# Antibody Fv variants against an E. coli HsdM methyltransferase

The target was an HsdM family class I SAM-dependent methyltransferase from Escherichia coli.

Target sequence: TKYDFILTNPPFGKKSGWDNIHIDTHYKGPNLDYYFLEHVIDSLAVNGKAAIILPERFLYDVSKECITLKDKIFQNYNLDCILSIPSGALLPYTAVKLCILFISNPGPTDRIFFYNLNNGEKYSRTNLSLINI

Starting Fv, with heavy chain (HC) and light chain (LC) each numbered sequentially: VH: EVQLVESGGGLVQPGGSLRLSCAASGFTTDLFIIHWVRQAPGKGLEWVASILWFNLEKYYADSVKGRFTISADTSKNTAYLQMNSLRAEDTAVYYCARADVLLPYRGFDYWGQGTLVTVSS VL: DIQMTQSPSSLSASVGDRVTITCRASQSISNYLAWYQQKPGKAPKLLIYSASSLQSGVPSRFSGSRSGTDFTLTISSLQPEDFATYYCQQTSSPTTYTFGQGTKVEIK

All structures and binding outcomes here were computed predictions, not measurements.

## HC L31I and LC T91I

With HC L31I and LC T91I, the binder likely ranked below the incumbent, the best design so far, which was then the starting Fv. In CDR-H1, L31 had packed against target F114 and I131, whereas isoleucine only grazed I131. LC position 91 made no stable contact with either side chain. Hydrogen bonds from the HC T28 backbone to target S129 and from HC Y105 to target D71 also disappeared. Isoleucine's branch near the backbone may have fitted poorly, though neither mutation was tested alone.

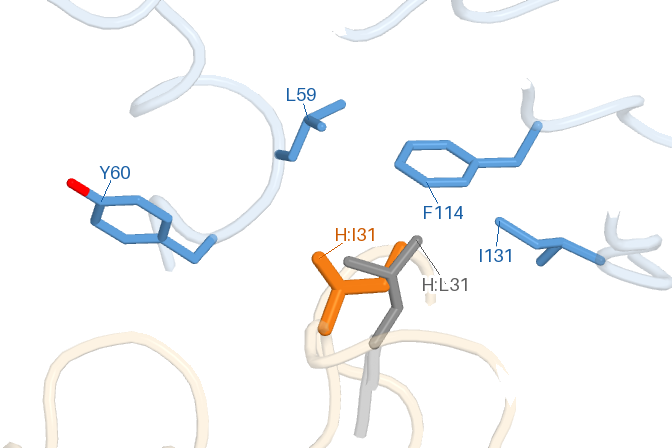
HC L31I near target L59, Y60, F114 and I131, with the old side chain gray, the new one orange and target residues blue. Here and below, any dashes link polar atoms that lie close in one sampled model; the text follows the consensus of the predictions, so the two can differ.

## HC L52S

The binder with HC L52S was predicted to roughly match the incumbent, which stayed in place. This CDR-H2 leucine had only brushed target Y60 and V62, and serine still brushed Y60. The larger side chain had apparently contributed little.

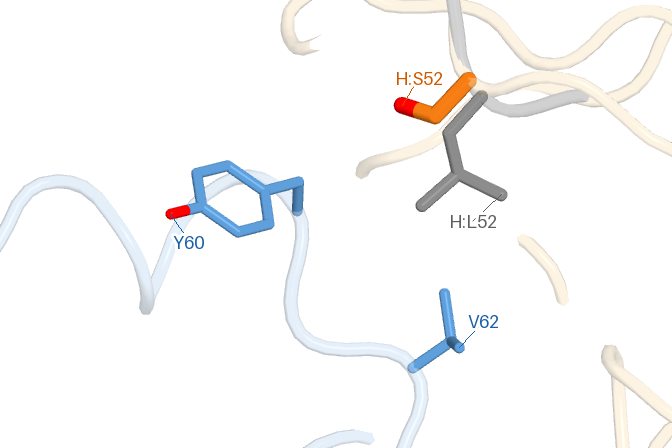
HC L52S beside target Y60 and V62.

## HC L103E and Y105F

Predicted affinity for the HC L103E and Y105F variant fell sharply, and no reliable pose emerged. In CDR-H3, L103 had rested on target F74 and I133, while Y105 had lain against target I67 and hydrogen-bonded to D71. Placing a charge on a hydrophobic patch and removing the tyrosine hydroxyl were both plausible costs.

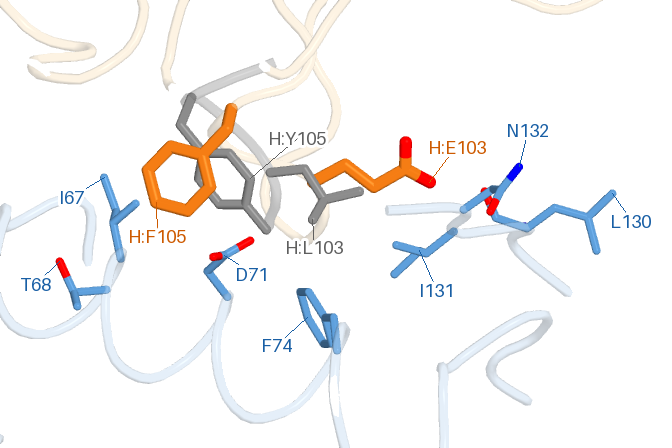
HC L103E and Y105F with target I67, T68, D71, F74, L130, I131 and N132.

## HC L102T

With HC L102T, the binder likely ranked far below the incumbent. The CDR-H3 leucine had packed against target L59 and I131, and the threonine variant could not be placed with confidence. Threonine is shorter and more polar, so this single mutation suggested that the interface depended on a hydrophobic side chain reaching those residues.

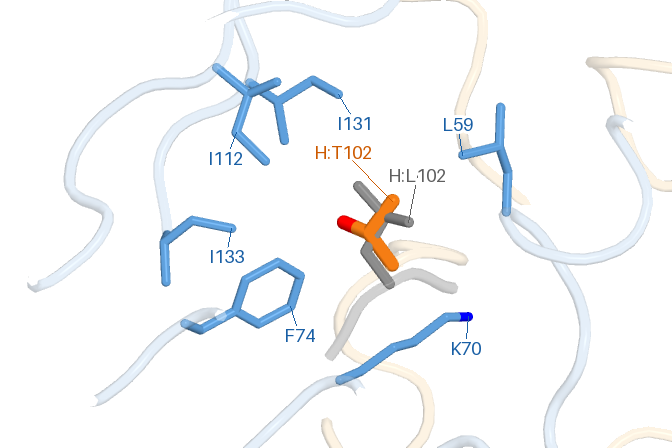
HC L102T among target L59, K70, F74, I112, I131 and I133.

## HC F54W and L102W

The binder with HC F54W and L102W was predicted to underperform the incumbent, and its binding mode was uncertain. F54 in CDR-H2 had lain against target E56 and Y60, and L102 against target L59 and I131. Tryptophan kept both positions largely hydrophobic, so excess bulk at one or both was a reasonable explanation.

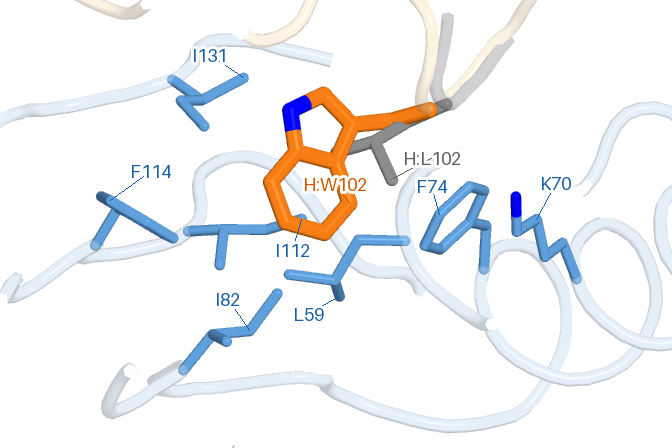
HC L102W among target L59, K70, F74, I82, I112, F114 and I131.

## HC L31Y and Y59E

Predicted affinity for the HC L31Y and Y59E variant stayed about the same, and the incumbent was retained. Y31 kept leucine's contact with target F114, traded I131 for L59 and Y60, and hydrogen-bonded to E56. In CDR-H2, E59 lost tyrosine's faint contact with target V62.

The pose shifted, bringing HC L52 and V101 onto target V62 and HC P104 onto target K70. However, HC L102 left target I131, LC P94 left target V62, and the bond from HC Y105 to target D71 broke. Gains and losses seemed to cancel.

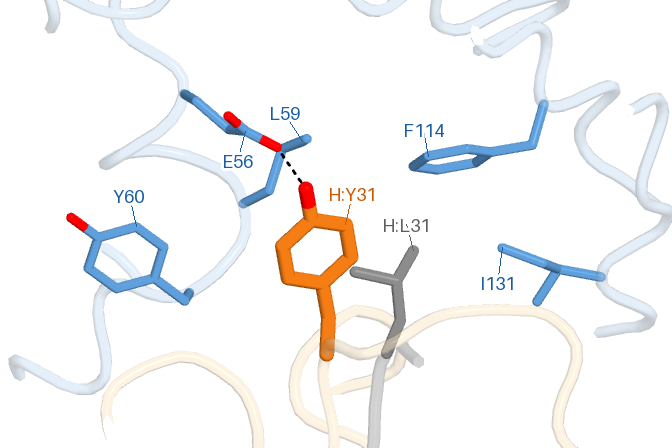
HC L31Y with target E56, L59, Y60, F114 and I131.

## HC L52V and L103F

With HC L52V and L103F, the binder likely ranked above the incumbent, and both mutations were carried forward. V52 packed against target Y60, which leucine had only skimmed. F103 kept the contacts with target F74 and I133, a nonpolar surface that plausibly suited an aromatic ring.

In the shifted pose, HC N55 hydrogen-bonded to target E56 and Y60 and leaned on K97. HC T28 lost its bond to target S129, and HC Y105 lost hold of target D71. The gain could not be assigned to either mutation alone.

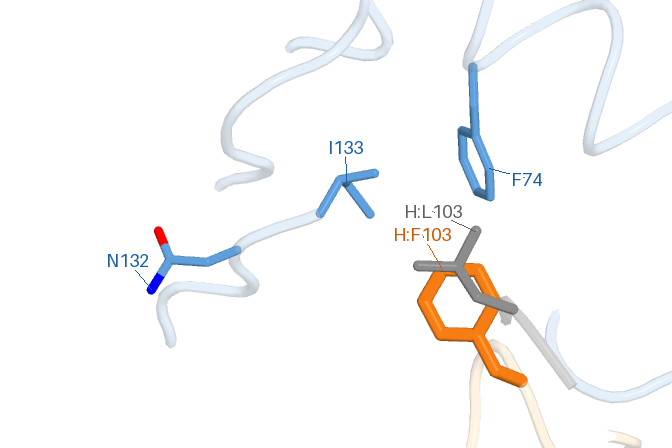
HC L103F beside target F74, N132 and I133.

## HC V52T and LC P94V

The binder with HC V52T and LC P94V was predicted to fall far short of the incumbent. T52 still lay against target Y60, and V94 in CDR-L3 engaged target V62 more firmly than proline had. The visible losses were elsewhere: a backbone hydrogen bond from HC L102 to target K70, and the packing of LC Y32 on target K64. Contacts at the mutated positions did not explain the drop.

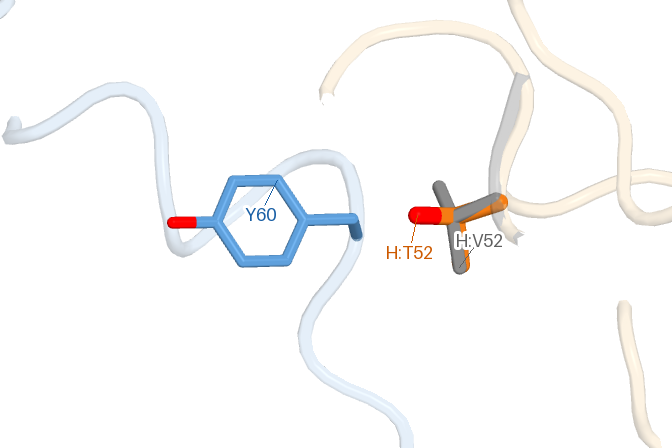
HC V52T beside target Y60, with the old binder laid onto the new pose.

## HC V101F and Y105F

Predicted affinity for the HC V101F and Y105F variant dropped steeply, with no dependable pose. V101 in CDR-H3 had lightly touched target L59 and Y60, and a phenyl ring may have crowded that space. HC Y105 was packing on target I67 without a hydrogen bond in this incumbent, so the missing hydroxyl was a less obvious cause, though not an excluded one.

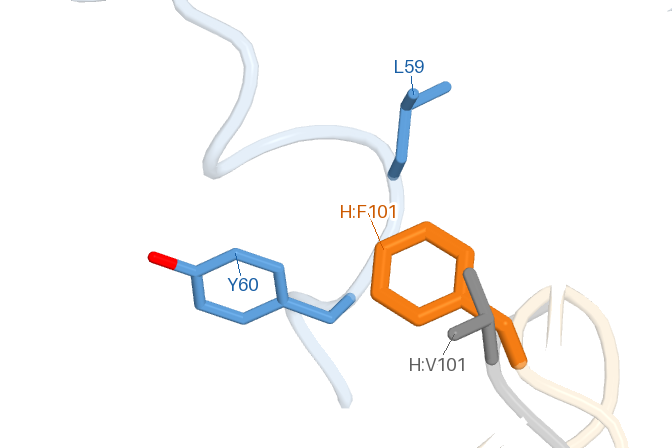
HC V101F near target L59 and Y60.

## LC T91W

With LC T91W, the binder likely ranked above the incumbent, and it took that place. The CDR-L3 threonine had hardly reached target V62, whereas tryptophan packed against target K64 and I67. Its broad ring probably spanned a gap to the isoleucine and the lysine's aliphatic stem. The gain came even though LC Y32 lost its packing on target K64 and HC N55 its packing on target K97.

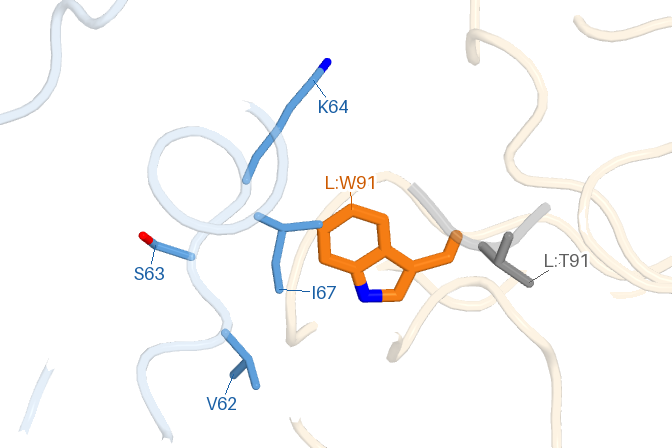
LC T91W with target V62, S63, K64 and I67, the old binder laid onto the new pose.

## HC Y105V and LC S92L

The binder with HC Y105V and LC S92L was predicted to underperform the incumbent by a wide margin, and it found no trustworthy pose. In this incumbent, HC Y105 had packed on target I67 and again hydrogen-bonded to D71. Valine offered neither the reach nor the hydroxyl. S92 in CDR-L3 had only grazed target K64, and leucine's share of the loss remained unknown.

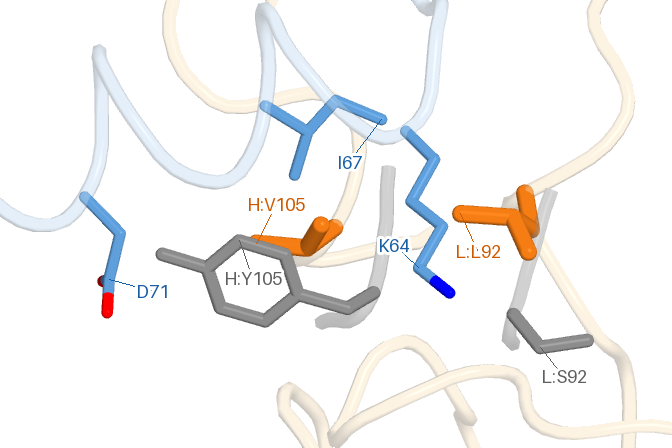
HC Y105V and LC S92L near target K64, I67 and D71.

## HC L31N and LC S92T

Predicted affinity for the HC L31N and LC S92T variant went down. N31 preserved the contact with target I131 and added a hydrogen bond to the N132 backbone, while T92 lost serine's slight touch on target K64. The pose moved, bringing HC F54 onto target L59. The new bond may not have repaid the cost of stripping water from an amide, but the contacts gave no clear cause.

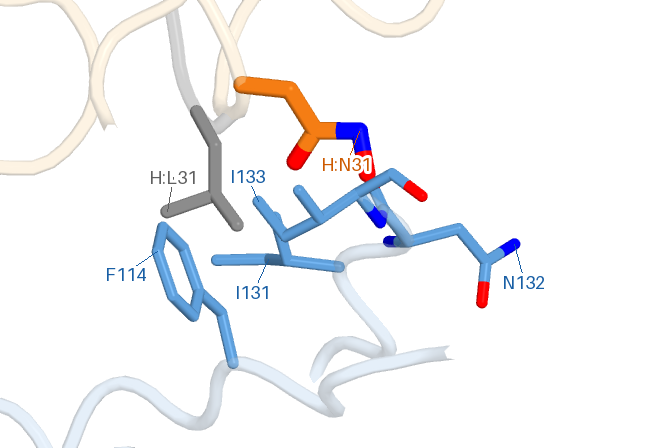
HC L31N with target F114, I131, N132 and I133, the old binder laid onto the new pose.

## HC V101L and LC W91V

With HC V101L and LC W91V, the binder likely ranked far below the incumbent. L101 added target L59 to valine's contact with Y60, but V91 lost the packing on target K64 and I67 and found no lasting replacement. Given the earlier gain from LC T91W alone, removing the ring was the likelier cause.

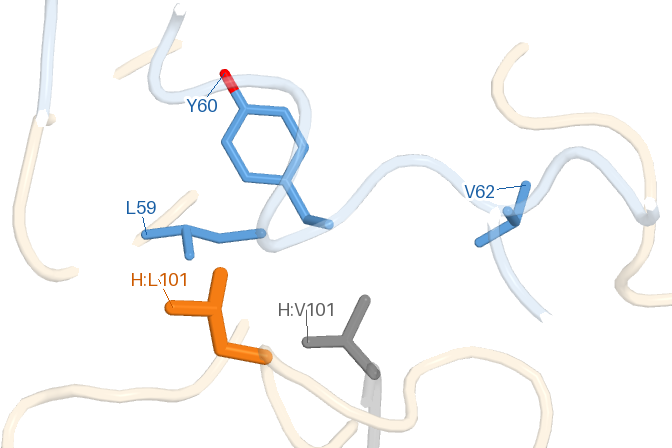
HC V101L beside target L59, Y60 and V62.

## HC I33V and F54W

The binder with HC I33V and F54W was predicted to do much worse than the incumbent, and its placement was unreliable. I33 in CDR-H1 had made only marginal contact with target V62, while F54 had packed against target E56 and Y60. F54W had now appeared twice without a credible pose, suggesting that tryptophan was too large there, although each time it came with another mutation.

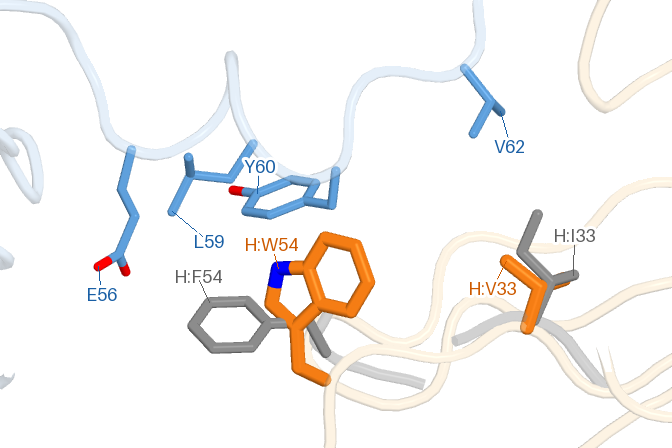
HC F54W and I33V with target E56, L59, Y60 and V62, the variant laid onto the earlier design's pose.

## HC D100R and LC P94I

Predicted affinity for the HC D100R and LC P94I variant went up, making it the incumbent. D100 in CDR-H3 had lacked a stable target contact, whereas the longer arginine hydrogen-bonded to the backbone of target N132. LC I94 only brushed target Y60 and V62, giving up proline's packing on V62 and S63.

The pose shifted so that HC D30 hydrogen-bonded to target N116, HC L31 met target S129, and HC F54 met target L59. Either the arginine's bond or this reseating could have supplied the gain, and the two mutations were not separated.

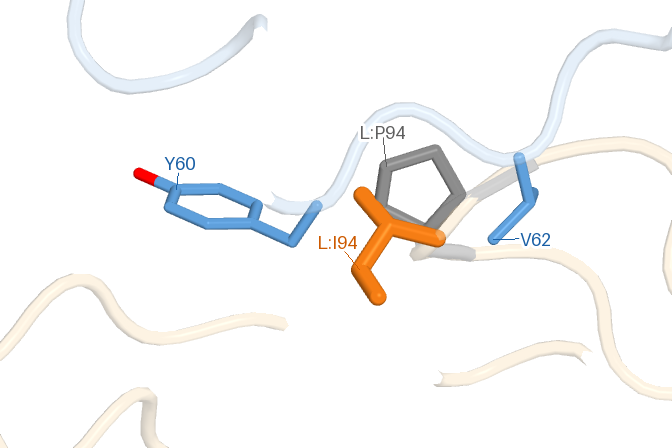
LC P94I near target Y60 and V62, with the old binder laid onto the new pose.

## HC N55L

With HC N55L, the binder likely ranked below the incumbent. The CDR-H2 asparagine had hydrogen-bonded to target E56 and Y60, and had held K97 through packing and a backbone hydrogen bond. Leucine merely packed against E56 and Y60, and HC E57 also lost its packing on target K97. A nonpolar side chain of similar size apparently could not replace the amide's network.

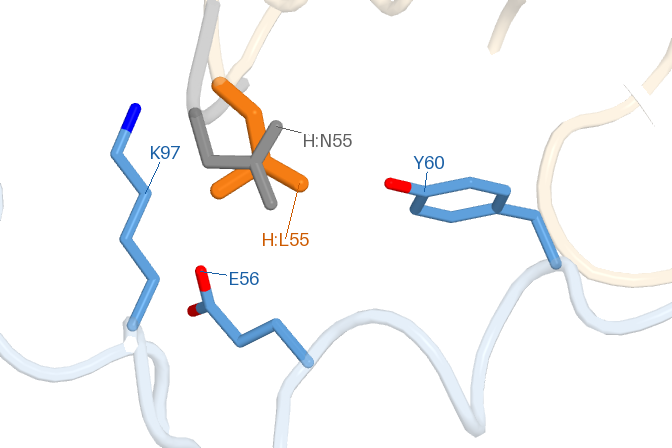
HC N55L with target E56, Y60 and K97.

## The overall best design

The best design carried HC L52V, D100R and L103F with LC T91W and P94I. It was predicted to bind far better than the starting Fv, with a confidently modelled interface.

Final sequence: VH: EVQLVESGGGLVQPGGSLRLSCAASGFTTDLFIIHWVRQAPGKGLEWVASIVWFNLEKYYADSVKGRFTISADTSKNTAYLQMNSLRAEDTAVYYCARARVLFPYRGFDYWGQGTLVTVSS VL: DIQMTQSPSSLSASVGDRVTITCRASQSISNYLAWYQQKPGKAPKLLIYSASSLQSGVPSRFSGSRSGTDFTLTISSLQPEDFATYYCQQWSSITTYTFGQGTKVEIK

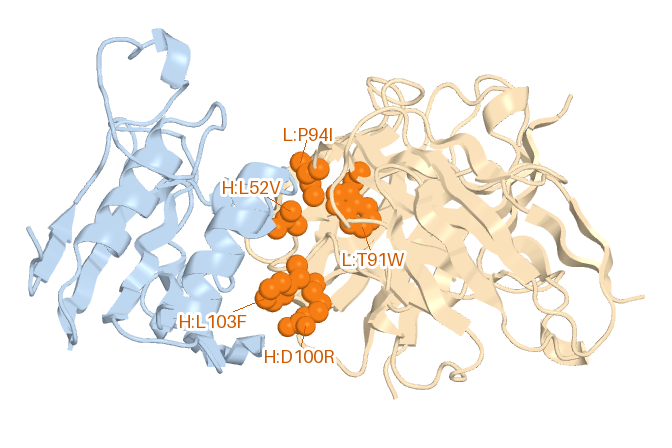
The whole final complex, with the target pale blue, the binder pale orange and side chains that differ from the start as orange spheres.

## What the predictions favored

The predictions favored a hydrophobic CDR-H3 center. HC L102 sat among target L59, K70, F74 and I131, flanked by HC V101 on target Y60 and HC F103 on target F74 and I133. HC L31 covered target F114, S129 and I131, and HC V52 and F54 converged on target Y60. Aromatics suited the target's V62–I67 stretch: HC Y105 lay on I67, LC Y32 on K64 and I67, and LC W91, in the final pose, on V62.

Polar groups were favored where they had partners, most clearly the HC N55 amide at target E56 and Y60. HC E57 added a salt bridge to target K97, HC D30 bonded to target N116, and HC R100 reached the target N132 backbone.

The clearest mutations to avoid, each tested alone, were HC L102T and N55L. Paired variants also argued, less firmly, against tryptophan at HC 54 or 102, glutamate at HC 103, enlarging HC V101, replacing HC Y105 and shrinking LC W91.